Our target today is a YCII-related domain-containing protein from Actinomycetes, and the stretch we work with may be one domain of a longer chain. Against it we set a minibinder, a 70-residue chain whose three helices are numbered from its first residue. Every structure and every outcome I describe comes from a prediction model, and none of it has been measured at the bench.

Target sequence: MEFALLVFGQETDWDRMTPQEREERFTANRAYGRAMTEAGVRIVYGARLARPACAEHEERAGEGVREVGGLWIIDVPSEEEALSWARAMPLSDSGRVEVRRCDGPPRDRESARPPA

Starting binder: SNIPEWELNMMFGGLSDRELEQWMRELEAIYAEYQEELAQAETPDPALAQRVEDVRELMEALREYRARRA

Now the site. One side is helical, and there the target shows W14, P19, Q20, R22, E23, E24, F26, R30, G33 and R34. Beside it lies a strand surface with I43, G46, A47, R48 and W72. So the site mixes greasy patches with charges of both signs.

The starting binder meets the strands mostly with helix 1, where W6, N9 and M10 sit. Its E7 pairs with the target's R30 and R34, and its M11 rests on F26. Helix 2 brings W23, E26 and I30 to the region from W14 to F26, and helix 3 adds R51, V55, E57 and L58. This is our first running best.

## Step 1: position 9

The substitution is N to V at position 9, in helix 1. The binder's N9 rests on the target's A47, and its backbone hydrogen-bonds with the backbone of R48. The change is predicted to be harmless, no better and no worse, so N9 stays in the running best. V9 keeps the A47 contact but loses the backbone bond. Perhaps a greasy side chain beside alanine makes up for that loss.

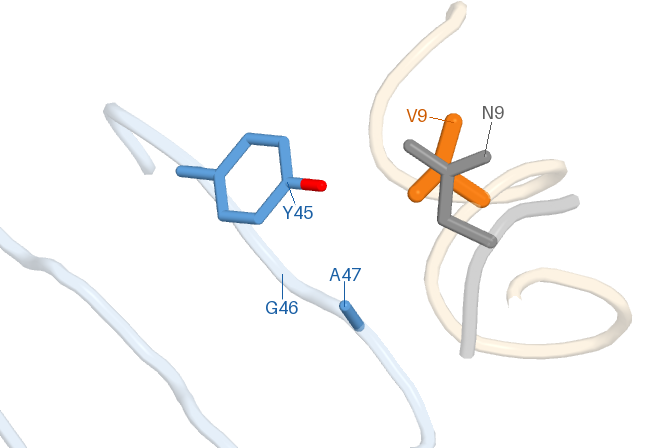
N to V at position 9, with the old side chain gray, the new one orange, and the target's Y45, G46 and A47 blue. Only one of the repeated predictions is pictured each time, with dashes for its possible hydrogen bonds; some don't hold up in repeat predictions, and the text doesn't count them.

## Step 2: position 10

Next comes M to Y at position 10, also in helix 1. M10 lies against the target's G46, A47 and W72. The calculation neither favors nor disfavors the swap, and M10 stays. Y10 gains a hydrogen bond to N29, and its backbone bonds to R48. In exchange it gives up W72, and N9 loses its contacts with A47 and R48. The likely reading is a trade, with new polar contacts offsetting lost ones.

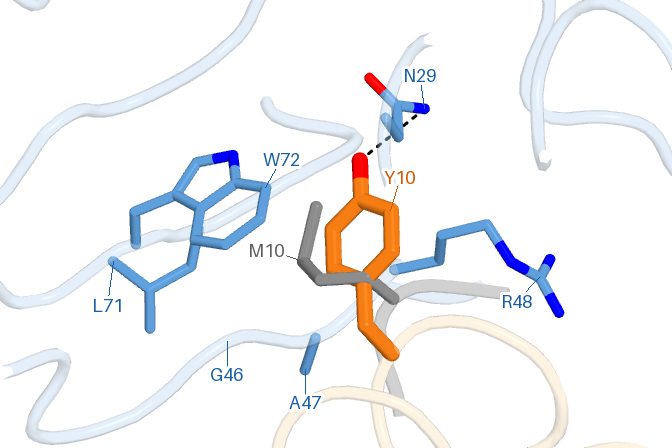
M to Y at position 10, near the target's N29, G46, A47, R48, L71 and W72.

## Step 3: positions 11, 13 and 26

Three substitutions arrive together: M to I at position 11, G to D at position 13 and E to Q at position 26. M11 touches the target's F26, G13 offers a backbone hydrogen bond to R48, and E26 sits on P19 while pairing its charge with R22. The trio is expected to be a weaker binder, and the running best is unchanged. The model gives no reliable placement of the new side chains, so we cannot read their contacts. One plausible factor is that glutamine has no charge to offer R22, but nothing here separates the three.

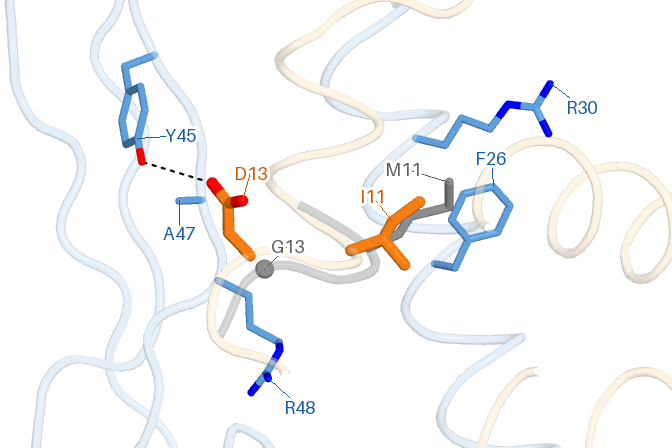
M to I at position 11 and G to D at position 13, with the target's F26, R30, Y45, A47 and R48.

## Step 4: positions 10, 11 and 14

Here M becomes F at position 10, M becomes W at position 11, and G becomes V at position 14. M10 covers G46, A47 and W72 on the target, M11 meets F26, and G14, in the loop after helix 1, only grazes R48 and A50. The calculation disfavors this combination, so we keep what we had. Again the predicted pose is too uncertain to interpret. Added bulk at three neighboring positions may be hard to fit, though which one matters stays open.

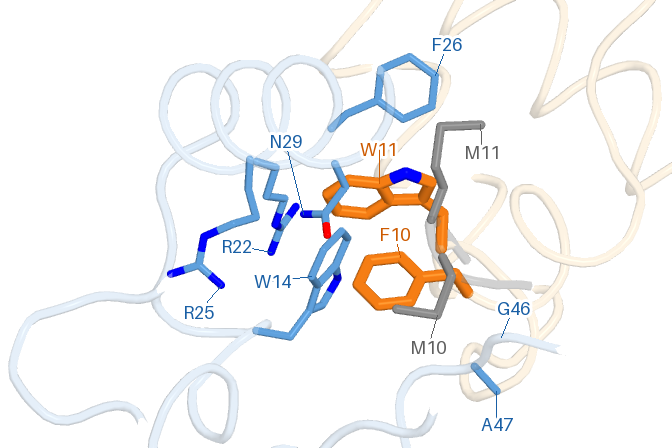
M to F at position 10 and M to W at position 11, around the target's W14, R22, R25, F26, N29, G46 and A47.

## Step 5: positions 7 and 26

This step pairs E to S at position 7 with E to Y at position 26. E7 makes salt bridges to the target's R30 and R34, and E26 makes one to R22 while resting on P19. Together the substitutions are predicted to be harmful, and both glutamates remain. No trustworthy contacts come with the new model. Still, both changes remove a negative charge that faces arginine, which probably costs something.

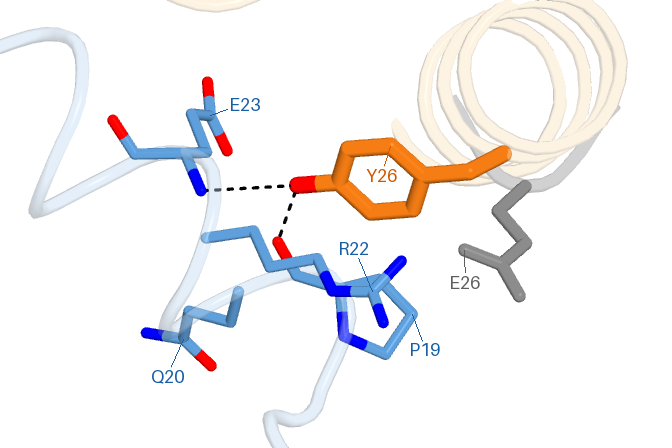
E to Y at position 26, near the target's P19, Q20, R22 and E23.

## Step 6: positions 9 and 11

Now N goes to D at position 9, and M goes to L at position 11. N9 has its A47 contact and its backbone bond with R48, while M11 sits on F26. The pair is predicted to be harmless, and the running best stands. D9 holds no lasting contact with the target. L11 keeps F26 and adds R30, and the binder's F12 now reaches F26 too. Leucine is greasy like methionine, so it plausibly does the same job here.

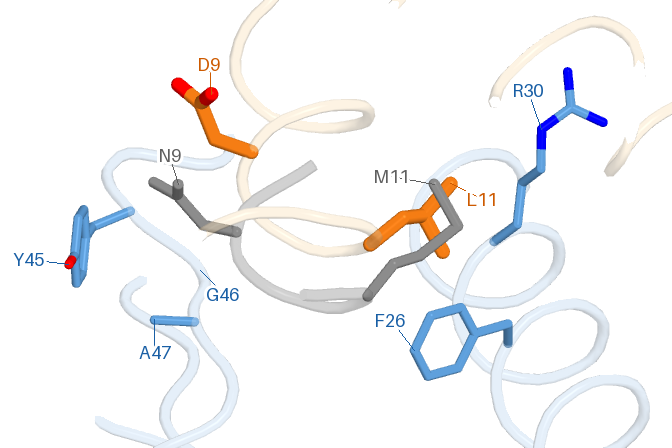
M to L at position 11 and N to D at position 9, with the target's F26, R30, Y45, G46 and A47.

## Step 7: positions 51 and 57

We move to helix 3, with R to H at position 51 and E to D at position 57. R51 pairs with the target's E24, and E57 pairs with R30. The calculation sees no real difference, so neither substitution is carried forward. H51 makes no steady contact, and D57 only brushes R30. These two salt bridges may simply contribute little to the predicted binding.

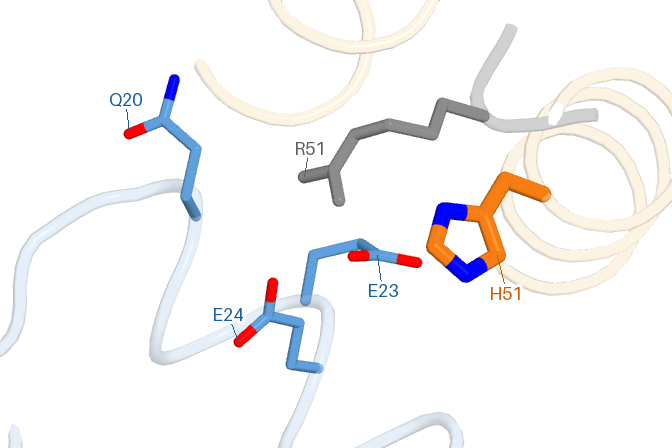
R to H at position 51, near the target's Q20, E23 and E24.

## Step 8: position 14

A single substitution, G to P at position 14, in the loop. G14 comes only lightly near the target's R48 and A50. The new version is expected to bind about as well as the old, and G14 stays. P14 rests more fully on R48 and A50, but the neighboring G13 loses its backbone bond to R48. Gain and loss seem to cancel.

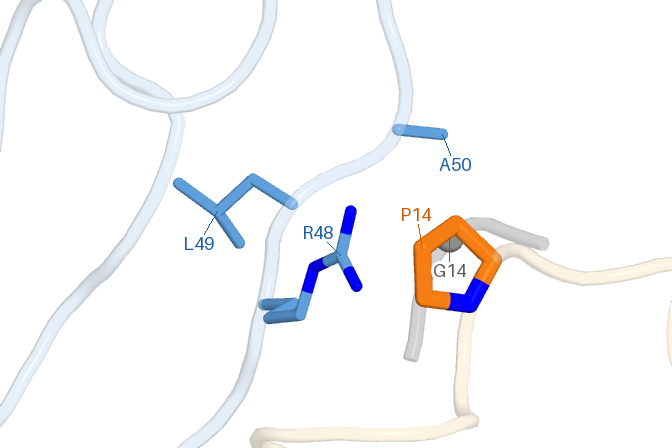
G to P at position 14, with the target's R48, L49 and A50.

## Step 9: position 9

Back to helix 1, with N to R at position 9. N9 touches A47 and shares a backbone bond with the target's R48. The substitution is favored by the calculation, and R9 enters the running best. It keeps both of those contacts, then adds Y45 and a side-chain hydrogen bond to the backbone of G46. Arginine's long, polar side chain likely explains the extra reach.

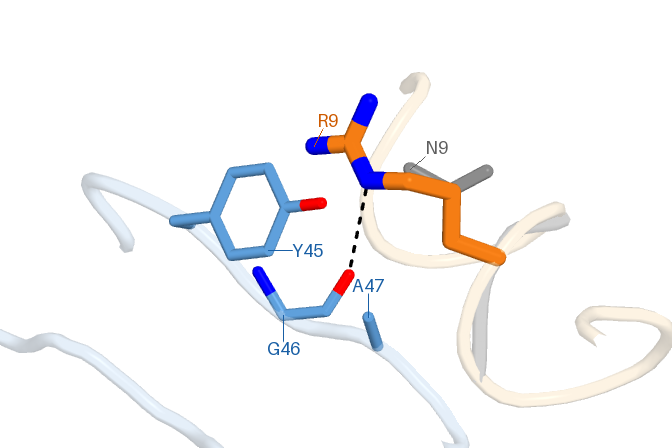
N to R at position 9, against the target's Y45, G46 and A47.

## Step 10: position 10

With R9 in place, we try M to D at position 10. M10 still covers G46, A47 and W72. This version is expected to be a weaker binder, and M10 is kept. D10 has only faint contacts with the target's N29, A47, R48 and W72. A small charged side chain is probably a poor replacement for a greasy one beside alanine and tryptophan.

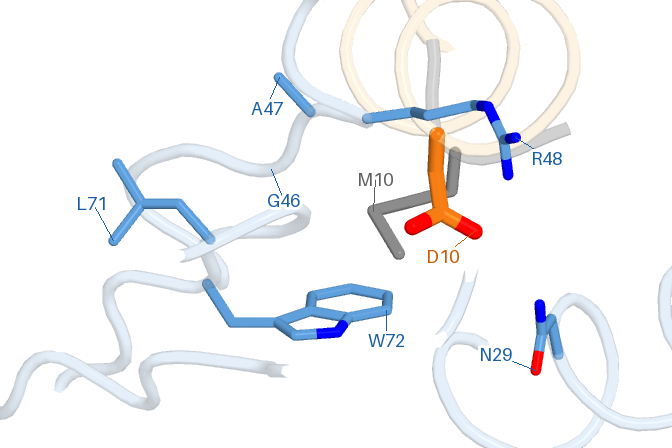
M to D at position 10, near the target's N29, G46, A47, R48, L71 and W72.

## Step 11: positions 7 and 33

Two substitutions: E to P at position 7 and E to H at position 33. E7 pairs with the target's R30 and R34, whereas E33, in helix 2, has no steady contact. The calculation disfavors the pair strongly, and neither is kept. The new pose is not reliable enough to describe. Proline tends to disrupt a helix and cannot pair with arginine, so position 7 is a reasonable suspect, though not a proven one.

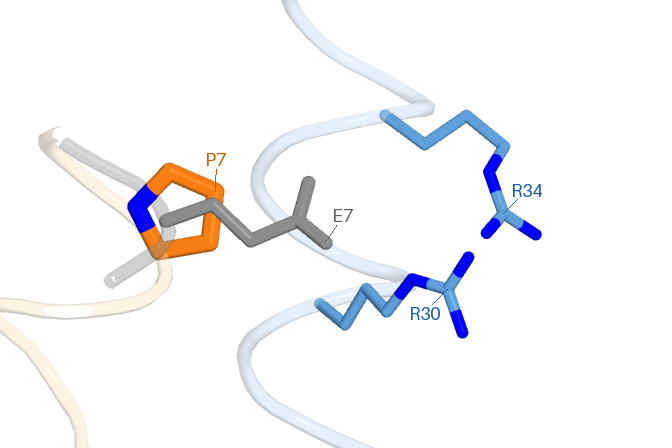
E to P at position 7, facing the target's R30 and R34.

## Step 12: positions 9, 17 and 23

This step combines R back to N at position 9, D to P at position 17 and W to Y at position 23. R9 has its Y45, G46 and R48 contacts. D17 touches nothing steadily. W23 spreads over the target's W14, P19, R22, E23 and F26. The set is predicted to be harmless, and the running best, R9 included, carries on. N9 loses Y45 and the side-chain bond to G46, while Y23 keeps W14, R22 and F26. Tyrosine is still aromatic, which may be enough at position 23. The contacts don't show why losing R9 goes unpunished here.

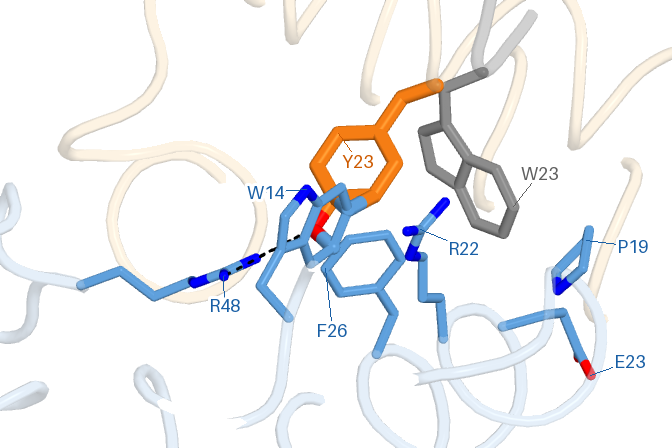
W to Y at position 23, among the target's W14, P19, R22, E23, F26 and R48.

## Step 13: positions 9, 12 and 19

R becomes K at position 9, F becomes D at position 12, and E becomes Y at position 19. R9 holds Y45, G46 and R48, F12 lies on the target's F26, and E19 sits close to D15, a charge of the same sign. Together they are expected to be a much weaker binder, and all three are dropped. No dependable pose comes back. Putting a charge where F12 meets F26 is one likely problem, but the three are not tested apart.

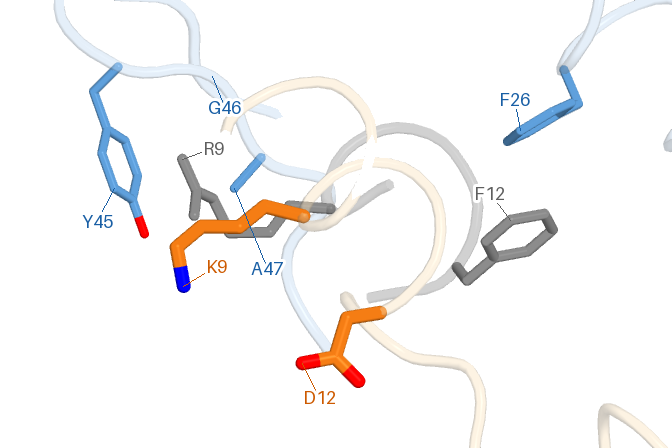
R to K at position 9 and F to D at position 12, near the target's F26, Y45, G46 and A47.

## Step 14: positions 6 and 10

Here W turns to L at position 6, and M turns to G at position 10. W6 packs against the target's G33, I43 and W72, and M10 against G46, A47 and W72. The calculation disfavors the double change, so both old residues stay. L6 now meets only Y45, G10 keeps just a backbone bond with R48, and E7 loses its hold on R30. Losing two large greasy side chains probably leaves W72 poorly covered.

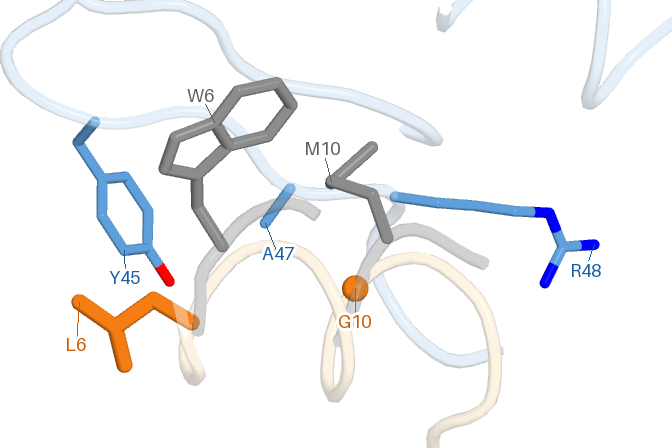
W to L at position 6 and M to G at position 10, with the old binder laid onto the new pose and the target's Y45, A47 and R48 shown.

## Step 15: position 58

In helix 3 we swap L to I at position 58. L58 rests on the target's E23 and F26. The substitution is predicted to be helpful, and I58 joins the running best. It touches the same two residues, and elsewhere L15 picks up R48. Isoleucine is about as large and greasy as leucine, so the contacts don't really explain the gain.

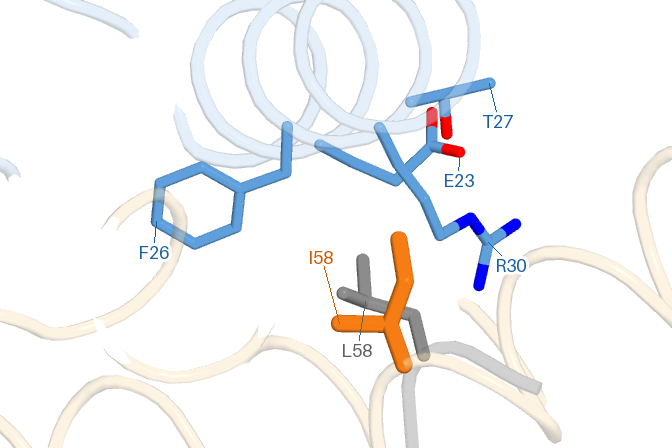
L to I at position 58, near the target's E23, F26, T27 and R30.

## Step 16: position 66

Further along helix 3, R becomes M at position 66. R66 has no steady contact with the target. The result is predicted to be harmful, so R66 is retained. M66 touches nothing either, and the contacts offer no explanation.

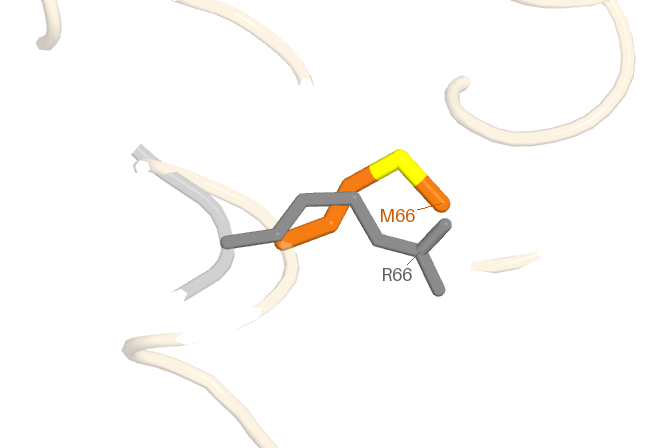
R to M at position 66, where no target residue is close enough to be drawn.

## Step 17: positions 30 and 54

Now I goes to L at position 30 in helix 2, and D goes to N at position 54 in helix 3. I30 sits on the target's P19, and D54 lightly approaches E23 and T27. Together they are expected to be a stronger binder, and both are carried forward. L30 stays on P19, while N54 forms a hydrogen bond to E23. Removing a negative charge near E23 may help, though the two changes are never separated.

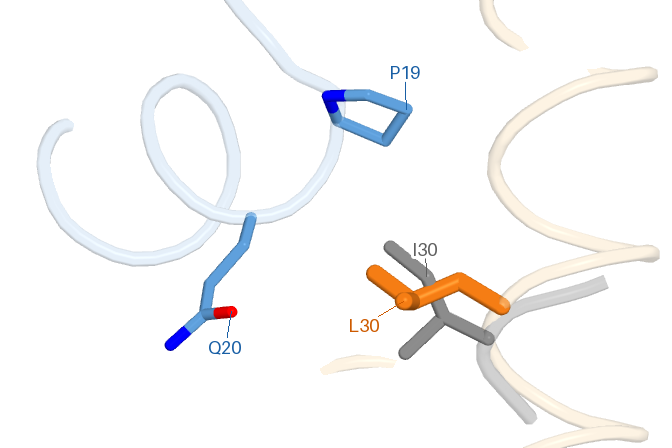
I to L at position 30, with the target's P19 and Q20.

## Step 18: positions 9, 10 and 34

Three at once: R to P at position 9, M to W at position 10 and Y to F at position 34. R9 reaches Y45 and G46, M10 covers G46, A47 and W72, and Y34 barely meets the target's Q20. The trio is disfavored by the calculation, and the running best holds. W10 gains a broad set of contacts, including N29 and L71, and F34 settles on Q20. P9, however, loses Y45 and the side-chain bond to G46, which may outweigh those gains.

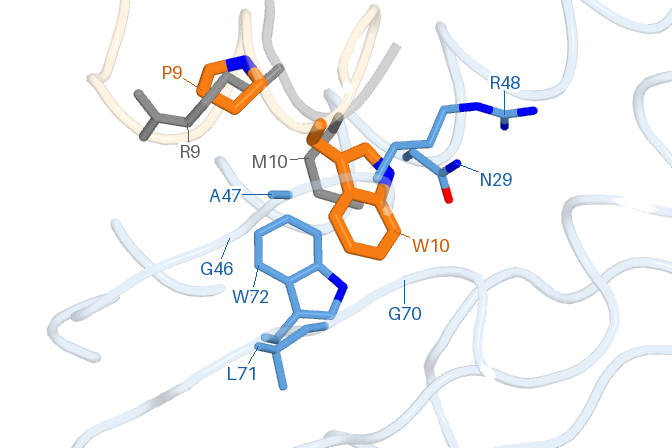
M to W at position 10 and R to P at position 9, around the target's N29, G46, A47, R48, G70, L71 and W72.

## Step 19: positions 23, 24 and 52

This step takes W to A at position 23, M to Q at position 24 and V to A at position 52. W23 covers the target's W14, P19, R22 and E23, while M24 and V52 have no steady contact. The calculation favors the combination, and all three enter the running best. A23 touches only F26. Elsewhere, W6 reaches T37, and the backbones of M10 and M11 bond to N29 and R48. Those gains in helix 1 may compensate for the lost tryptophan, but no single substitution can claim the credit.

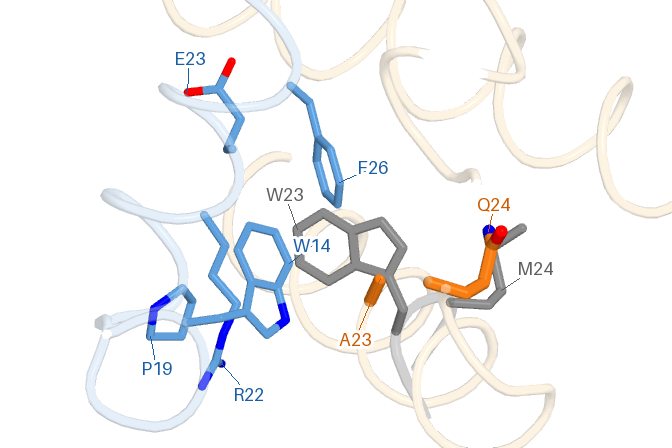
W to A at position 23 and M to Q at position 24, near the target's W14, P19, R22, E23 and F26.

## Where we arrive

The overall best is the design from step 19, predicted to bind far more strongly than the starting one.

Final binder: SNIPEWELRMMFGGLSDRELEQAQRELEALYAEYQEELAQAETPDPALAQRAENVREIMEALREYRARRA

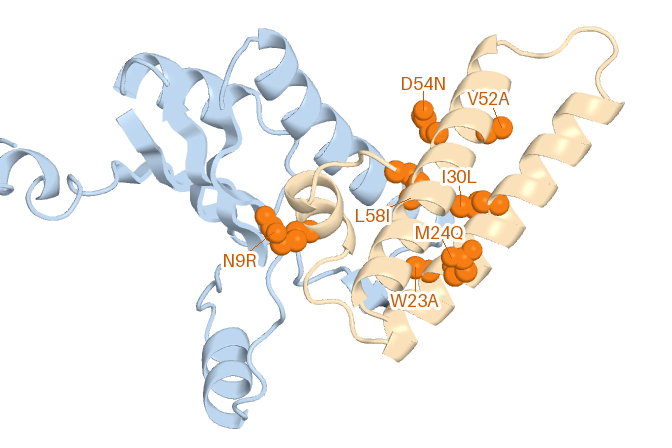
The whole final complex, target pale blue and binder pale orange, with the side chains that differ from the start as orange spheres.

## What this target wants

The predictions favor a helix 1 that does most of the work. Position 6 wants a large aromatic such as W, lying against G33, I43 and W72. Position 10 wants a greasy, flexible M over G46, A47 and W72. Y is tolerated there, but D alone is predicted to hurt, and F, G and W appear only in combinations that fare worse. Position 9 does best with R, which reaches Y45 and the backbone of G46, although the return to N within a larger set shows no predicted loss.

Facing the target's arginines, keep negative charge at positions 7 and 26. Every set that removes it is predicted to be weaker, though never in isolation. Around F26, greasy residues suit positions 11, 12 and 58, with M or L at 11 and I favored over L at 58. L at 30 and N at 54 are favored as a pair.

Position 23 needs no large aromatic, since A is accepted in a favored set. Avoid a charge at position 10, and be wary of one at 12 and of proline at 7 or 9. Finally, leave R66 alone: its loss is predicted to hurt, even though no contact tells us why.